# Minibinder design against a phage tail protein from Pseudomonadota

Target sequence: MDLDFVIGRLKAATTGFKAIGGAADMDAALAGAVTVPSAFVIPLADQASEQAHTGTYDETDLNEFGVVLAVSNLRDTRGAAALATLAPIRAQVRGALAGWVPDEDTGEPVTKVRGQLLRFDGDGRLWWIDRFVWKSFYRSNP

Starting binder sequence: SASSASLIKLHIEIIKNITKYNLTEEKIKKGDKKALKIFKKRAREKAKKYSKEVLEDLLKGLQYDPKLNRRFAKLALKFKQ

Predicted complex (target, then binder):
Amino acid sequence: MDLDFVIGRLKAATTGFKAIGGAADMDAALAGAVTVPSAFVIPLADQASEQAHTGTYDETDLNEFGVVLAVSNLRDTRGAAALATLAPIRAQVRGALAGWVPDEDTGEPVTKVRGQLLRFDGDGRLWWIDRFVWKSFYRSNP
Amino acid sequence: SASSASLIKLHIEIIKNITKYNLTEEKIKKGDKKALKIFKKRAREKAKKYSKEVLEDLLKGLQYDPKLNRRFAKLALKFKQ
């Protein structure tokens, strides 16, 4: 699953992120020092929902991806301040992606599924994921 | 205690497995044989890949996750014995 189009959209439609990247960028950040706030676009699943009829192959792919958010949590052992800091950042990502139509020819919008906490502790970071789905179409015709 | 990197990676892997195989609380509670076989297989794989400490620490952080995510982590921890 190629998610460069989502990364590009976030770069164009959001502000205030010190880093916006993909799965490789998140792996590098986890191996070293993560800068905050950061957003990482990662694949979660793809599923074919439709099969081709005789002589053609048509596929509707339901692509699920996540936007992983890392934010500072320096003073708040219970997470309330970090969640308040996270709220406007999550709103920007939702505003950039929910309802956005990446391919005008198909008209299929990106839709939000849910958000959930990945990690919170007293080490100065909160990690969150917001999950989105986008339907794409594939046709193979001999 | 386990590193944040390992915990974040494991958490995302649980989300991926549940999403990829369309596993639901309903399927697991009803005892759907195909869903249970996949659920157990994937939980056993995580038990092999991650330490007991990582699994225990992750379970503490799943308190706000869907129940199925918690059930997955509990099962993986069980396979650690």

All structures and outcomes described here were computed, and none was measured experimentally.

## The first helix and the target's strands

Step 1 changed binder Leu7 to Val and Asn22 to Pro, and the result scored above the starting design. Position 7, in the first helix, lay against target Arg119 with either side chain, while loop position 22 had no stable target contact. Elsewhere, binder Asp57 gained a salt bridge to Arg119, and binder Thr19 lost its contacts with target Ala45, Glu64 and Arg131. The smaller valine may have left room for that salt bridge, or proline may have stiffened the loop. This design became the parent, the best so far and the basis for further replacements.

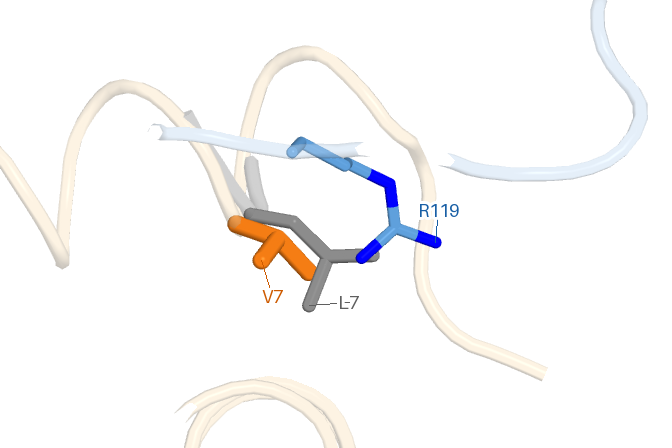
Binder Leu7 to Val beside target Arg119, with the old side chain in gray, the new one in orange and target residues in blue. Only one of the repeated predictions is pictured each time, with dashes for its possible hydrogen bonds; a bond that most other predictions lack is treated as absent in the text.

Step 2 combined binder Lys9 to Met, Ile15 to His and Tyr21 to Ala, and ranked far worse than the parent. Ile15, in the first helix, had nestled against target Leu44, Gln116 and Arg131, whereas histidine offered only a hydrogen bond to Gln116. Met9 preserved the contact with target Leu30, and loop position 21 remained peripheral. Trading nonpolar packing for a polar ring was a plausible cause, although it was not tested alone.

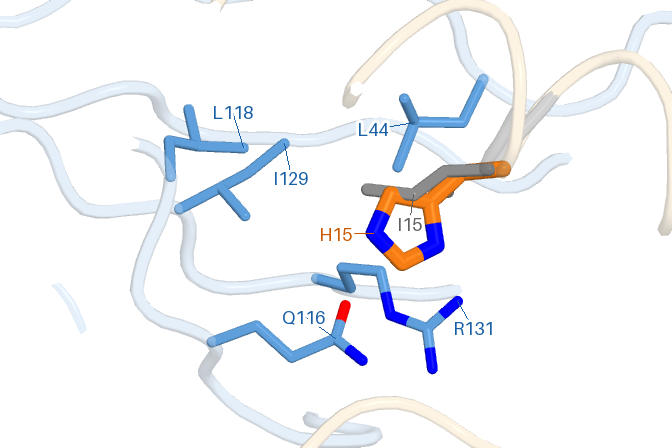
Binder Ile15 to His among target Leu44, Gln116, Leu118, Ile129 and Arg131.

In step 3, binder Ile15 to Ala, Lys20 to Leu and Pro66 to Ala were predicted to be strongly deleterious. The variant could not be placed reliably on the target, so its contacts were unknown. In the parent, loop residues Lys20 and Pro66 had only grazed target Ala45 and Gln116, respectively. Suspicion therefore fell on position 15, where a methyl group would fill little of the space occupied by isoleucine.

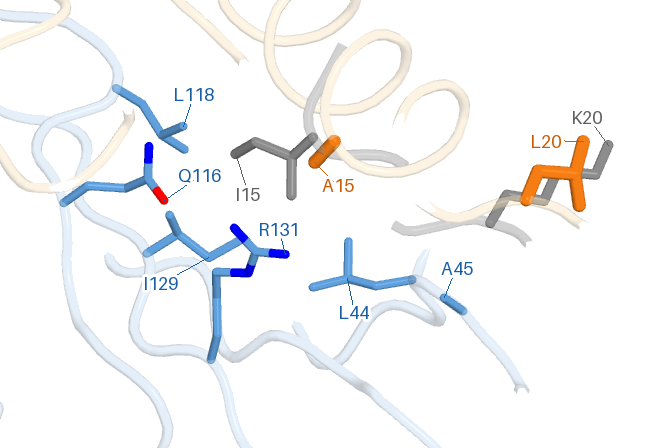
Binder Ile15 to Ala and Lys20 to Leu, with target residues including Leu44, Ala45, Gln116 and Arg131.

With binder Ile15 to Met, Leu23 to Ala and Glu25 to Leu in step 4, the modelled interface deteriorated sharply. Methionine still met target Leu44 and Gln116, but reached Ile129 in place of Arg131. Leu25, in the second helix, could not make the salt bridge that Glu25 had formed with target Arg114, and loop position 23 had no lasting contact. Target Leu118 also lost binder Ile12 as a partner and gained Ile8. Both the altered packing and the lost charge pair could have contributed.

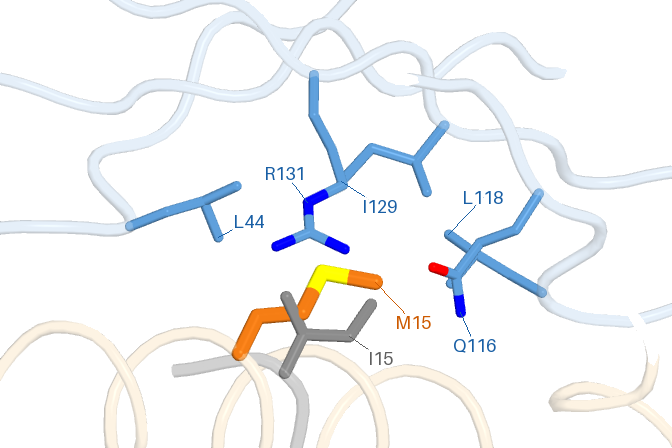
Binder Ile15 to Met surrounded by target Leu44, Gln116, Leu118, Ile129 and Arg131.

## Around target Arg119 and Gln116

Step 5 introduced binder Val7 to Leu, Ile18 to Leu and Asn69 to Ile, a combination predicted to be roughly neutral. The restored Leu7 still rested on target Arg119, but the salt bridge from binder Asp57 to that arginine disappeared, consistent with leucine crowding it out. Position 18 had no stable contact, and position 69 only brushed target Gln116. A new salt bridge from binder Glu25 to target Arg131, and contact between binder Pro66 and Gln116, may have compensated. The parent was retained.

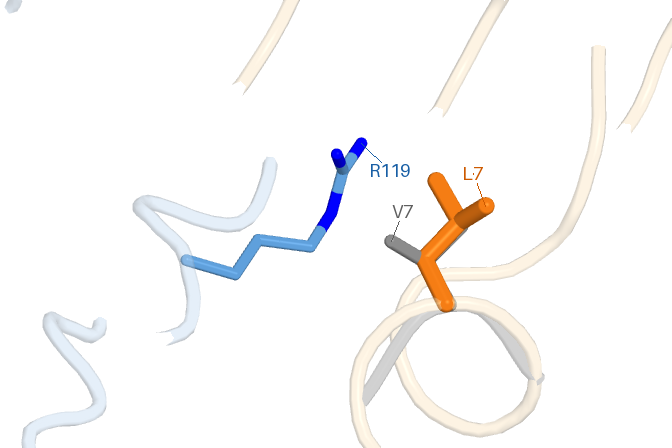
Binder Val7 to Leu next to target Arg119.

Step 6 changed binder Leu36 to Ile, Asp57 to Glu and Pro66 to Asp, and the modelled interface improved. Glu57, in the fourth helix, kept the salt bridge to target Arg119, perhaps reaching it more comfortably with its extra methylene group. Asp66 put a negative charge near target Arg114 and Gln116, though with only marginal contact. Position 36, in the third helix, did not engage the target. Acidic side chains suited this arginine-rich surface in principle, but no single replacement could be credited. All three were carried forward.

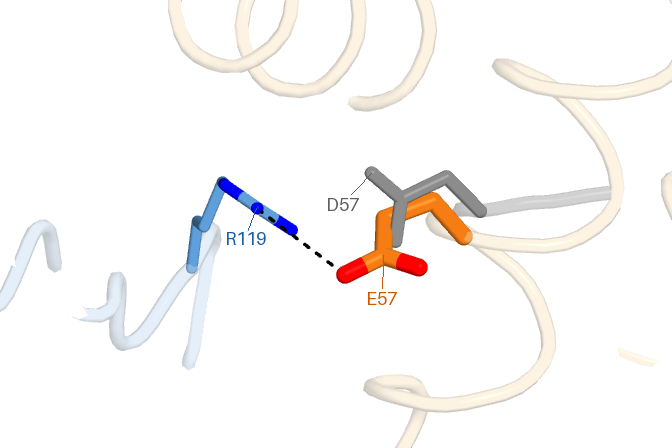
Binder Asp57 to Glu next to target Arg119.

## The rim near target Gln47 and positions outside the contact face

Binder Tyr21 to Ile and Asn69 to Asp, in step 7, scored below the parent. Tyr21 had skimmed target Asp46 and Ala48, while Ile21 settled against target Gln47. Asp69, in the fifth helix, turned a glancing contact with target Gln116 into a hydrogen bond. These apparent gains did not explain the decline, and neither replacement was kept.

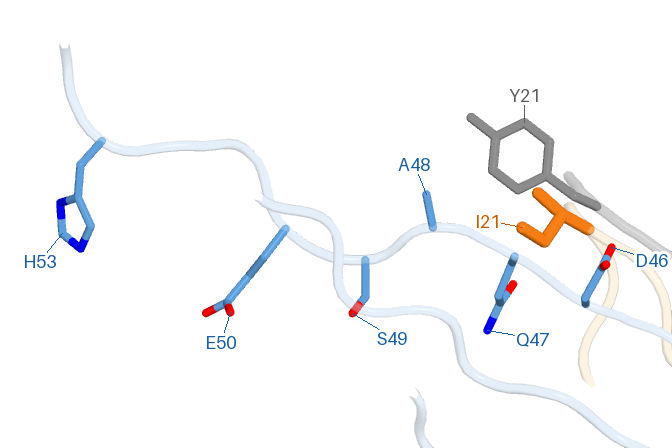
Binder Tyr21 to Ile near target residues including Asp46, Gln47 and Ala48.

Step 8 brought binder Ser6 to Asp, Asn17 to Ala and Ile18 to Leu, and ranked better. None of these first-helix positions held a stable target contact before or after, so the contacts gave no explanation. Helix stabilization was one possibility: alanine and leucine generally favor helices more than asparagine and isoleucine do, and an acidic residue near the amino terminus can complement the helix dipole. This variant became the parent.

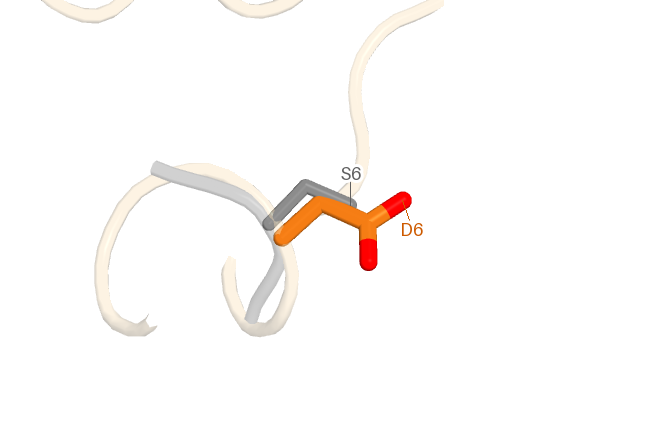
Binder Ser6 to Asp, with no target residue close enough to be drawn.

For step 9, binder Thr24 to Tyr and Lys67 to Pro were predicted to be deleterious. Unlike threonine, Tyr24 reached from its loop to lie against target Gln47 and hydrogen-bond to it. Binder Ser4 gained a hydrogen bond to target Asp123, but binder Gln63 lost contact with target Leu117. Position 67 did not engage the target, although a proline in the fifth helix could have disturbed the preceding loop, which carried Gln63. The parent stayed unchanged.

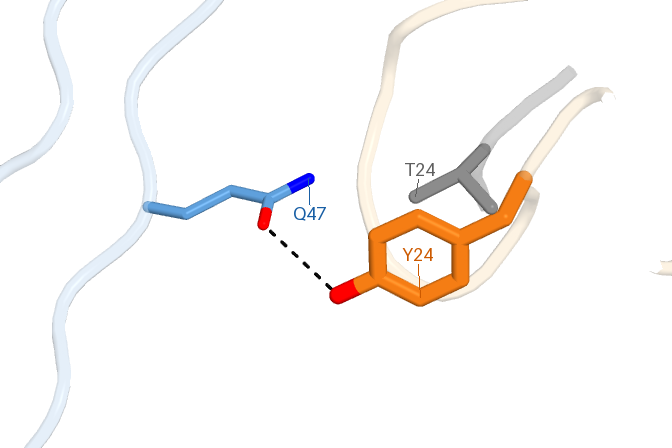
Binder Thr24 to Tyr beside target Gln47.

## Along target Leu117 to Phe120

Step 10 combined binder Thr24 to Tyr, Arg42 to Glu and Gly61 to Tyr, and the modelled interface deteriorated. Gly61, in the fourth helix, had scarcely reached target Leu117. Tyrosine spread across target Leu117, Arg119 and Phe120 and hydrogen-bonded to the Phe120 backbone, while positions 24 and 42 made no persistent contact. Binder Thr19 picked up target Glu64, but binder Tyr21, by now resting on target Gln47 in the parent, lost that contact. Binder Glu25 and Gln63 likewise parted from target Arg114 and Leu117. These losses may have outweighed the local gain.

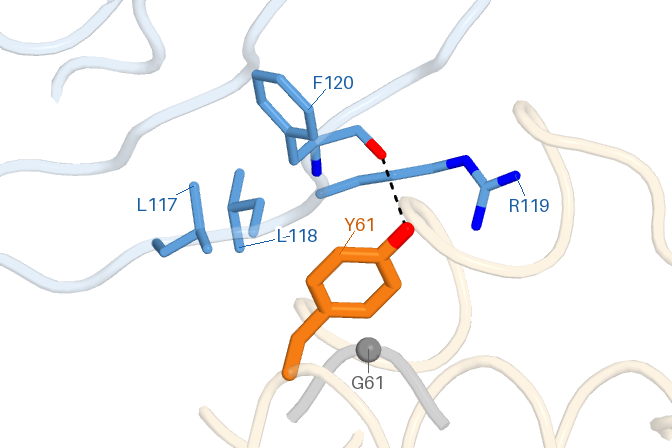
Binder Gly61 to Tyr alongside target Leu117, Leu118, Arg119 and Phe120.

Binder Ile8 to Asp and Glu57 to Thr made up step 11, which scored far below the parent. No dependable binding arrangement was predicted. Ile8, in the first helix, had been tucked against target Leu30, Arg119 and Trp127, a largely nonpolar setting in which a carboxylate would probably pay heavily for shedding water. Threonine also lacked the charge for the salt bridge from position 57 to Arg119. The two effects could not be separated.

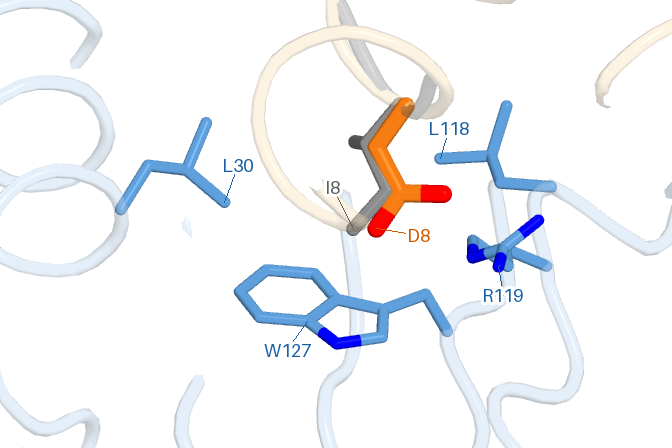
Binder Ile8 to Asp, laid onto the earlier design's pose, with target Leu30, Leu118, Arg119 and Trp127.

Step 12 changed binder Leu23 to Gly, Gly61 to Tyr and Leu75 to Glu, and ranked far worse. Tyr61 lay against target Arg119 and Phe120, hydrogen-bonding to the former and to the backbone of the latter. Binder Thr19 regained target Ala45, Glu64 and Arg131, but binder Tyr21, Glu25 and Gln63 again lost their partners. Neither loop position 23 nor fifth-helix position 75 engaged the target, so removing their leucines may have harmed the binder's own fold.

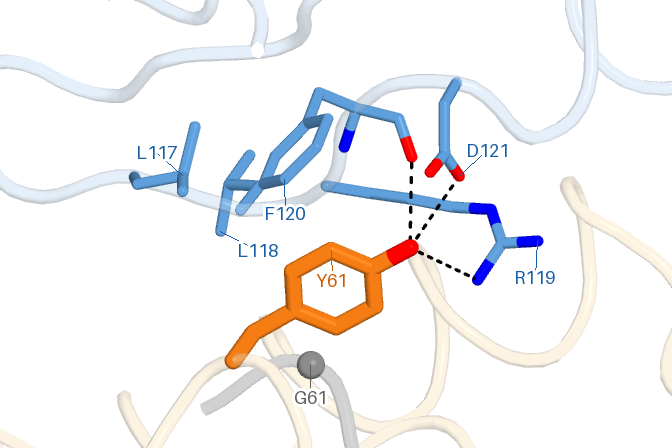
Binder Gly61 to Tyr with the target stretch from Leu117 to Asp121.

In step 13, binder Arg42 to Glu, Gly61 to Tyr and Ala73 to Val were predicted to be deleterious. Tyr61 covered target Leu117, Arg119 and Phe120, with hydrogen bonds to Arg119 and the Phe120 backbone, while helical positions 42 and 73 stayed out of the interface. Binder Asp66 took over from Glu25 as the salt-bridge partner of target Arg114, and the contacts of binder Tyr21 and Gln63 were lost. The recurring pattern suggested that a bulky ring at position 61 altered how the binder sat.

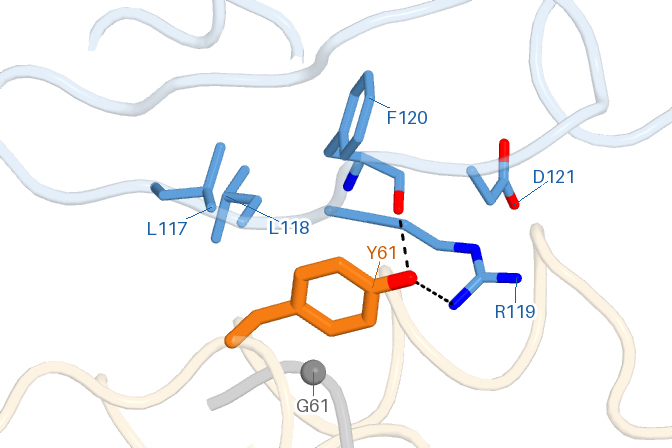
Binder Gly61 to Tyr near target Leu117, Leu118, Arg119, Phe120 and Asp121.

## The target's arginines and their surroundings

Step 14, with binder Glu25 to Arg, Gly61 to Ser and Asp66 to Asn, scored below the parent. The charge reversal at position 25 removed the salt bridge to target Arg114 and placed a positive side chain near target Arg131. Ser61 and Asn66 made only glancing contacts. Removing two acids and adding a base beside these arginines probably made the electrostatics less favorable.

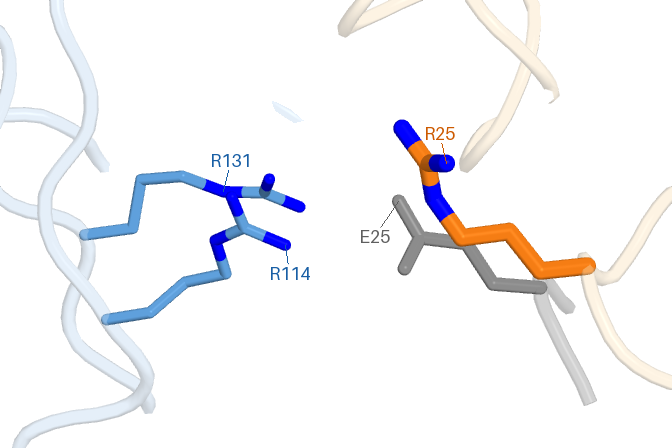
Binder Glu25 to Arg with target Arg114 and Arg131.

After binder Ile15 to Val, Tyr21 to Pro and Glu57 to Ile in step 15, the modelled interface deteriorated. Valine, one carbon smaller, kept target Leu44 and Arg131 but no longer reached Gln116. Pro21 gave up target Gln47, and Ile57 could not form the salt bridge with target Arg119. Binder His11, Thr19 and Lys20 gained contacts, while Ser4, Ala5 and Glu25 lost theirs. The cost may have been spread over several sites.

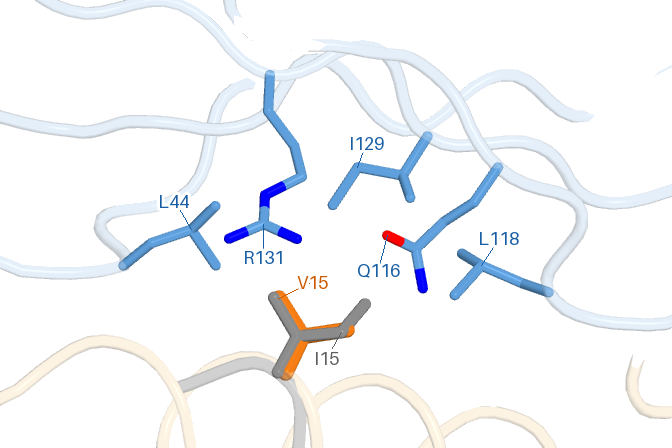
Binder Ile15 to Val among target Leu44, Gln116, Leu118, Ile129 and Arg131.

Step 16 paired binder Lys46 to Asn with Gly61 to Tyr, and ranked worse. Position 46, in the third helix, had no stable target contact. Tyr61 again met target Leu117, Arg119 and Phe120 and hydrogen-bonded to the Phe120 backbone, while binder Gln63 lost Leu117. Every Tyr61 variant shared that loss and fell below its parent, which implicated the tyrosine even though it was never introduced alone.

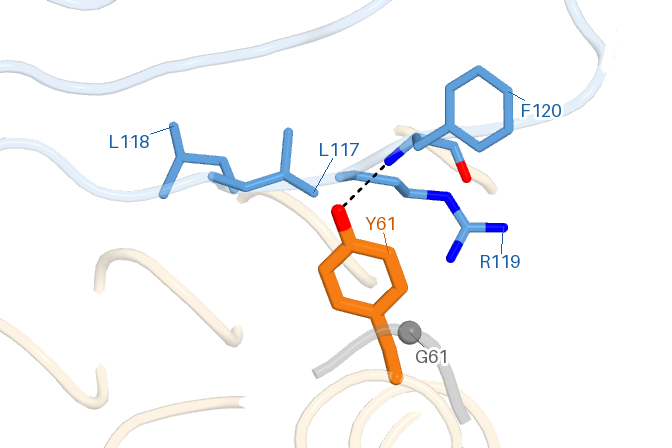
Binder Gly61 to Tyr with the target stretch from Leu117 to Phe120.

Binder Ala17 to Asp, Leu18 to Phe and Lys40 to Glu, in step 17, were predicted to be deleterious. None of these positions engaged the target with either side chain, yet binder Tyr21, Glu25 and Gln63 lost their contacts with target Gln47, Arg114 and Leu117. The effect was presumably indirect, perhaps because aspartate weakened the end of the first helix or phenylalanine changed the packing between helices.

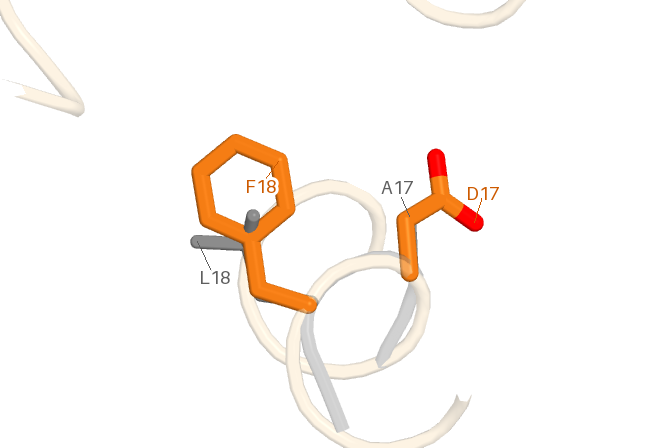
Binder Ala17 to Asp and Leu18 to Phe, with no target residue near enough to be drawn.

Step 18 changed binder Val7 to Gly, Glu57 to Trp and Asp66 to Phe, and scored far below the parent. Glycine gave up the contact with target Arg119 and may also have loosened the first helix. Trp57 lay against Arg119 and made a backbone hydrogen bond to it, but the salt bridge was gone. Phe66 leaned on target Gln116, while binder Ser4 and Gln63 lost target Arg119 and Leu117, respectively. The added aromatic surface apparently could not make up for these losses.

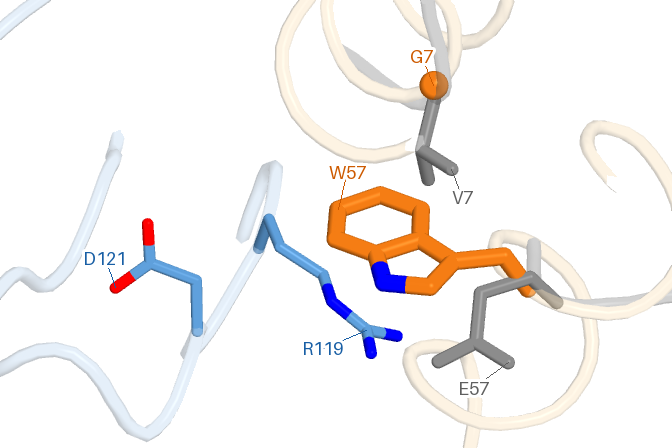
Binder Glu57 to Trp and Val7 to Gly with target Arg119 and Asp121.

## The interface as a whole

The best design was the one from step 8, which ranked far better than the start and had a confidently predicted interface. It carried Ser6 to Asp, Leu7 to Val, Asn17 to Ala, Ile18 to Leu, Asn22 to Pro, Leu36 to Ile, Asp57 to Glu and Pro66 to Asp.

Final binder sequence: SASSADVIKLHIEIIKALTKYPLTEEKIKKGDKKAIKIFKKRAREKAKKYSKEVLEELLKGLQYDDKLNRRFAKLALKFKQ

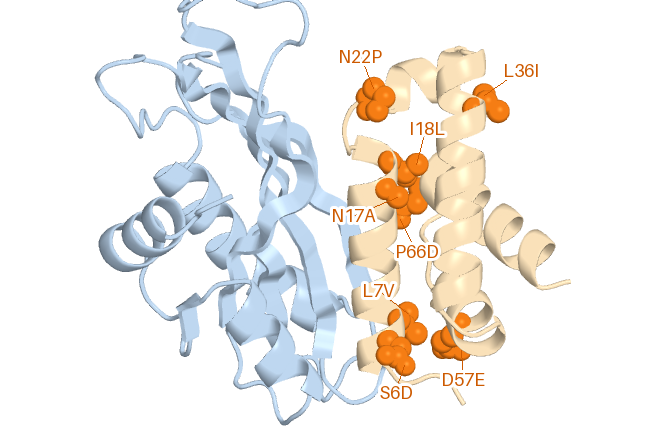
The whole final complex, with the target in pale blue, the binder in pale orange and side chains that differ from the start as orange spheres.

The predictions favored a binder whose first helix presented a row of branched, nonpolar side chains: Ile8 against target Leu30, Arg119 and Trp127, Ile12 against target Met26, Ile42 and Leu118, and Ile15 against target Leu44, Gln116 and Arg131. Binder His11 added a hydrogen bond to the Leu118 backbone, binder Ala5 and Lys9 met Leu30, and binder Lys16 met Leu44.

Around that core, they favored acidic partners for the target's arginines, with binder Glu25 at Arg114 and Glu57 at Arg119, the latter accompanied by a compact Val7 and a hydrogen bond from Ser4. Binder Tyr21 on target Gln47 and binder Gln63 on target Leu117 completed the rim.

The predictions disfavored designs with a charge at binder position 8, with His, Ala, Met or Val at 15, without the acids at 25 or 57, or with tyrosine in place of Gly61. Because replacements always came in groups, these preferences remained inferences. Overall, preserving the existing packing and charge pairs while making modest changes around them fared better than adding large side chains that made new contacts.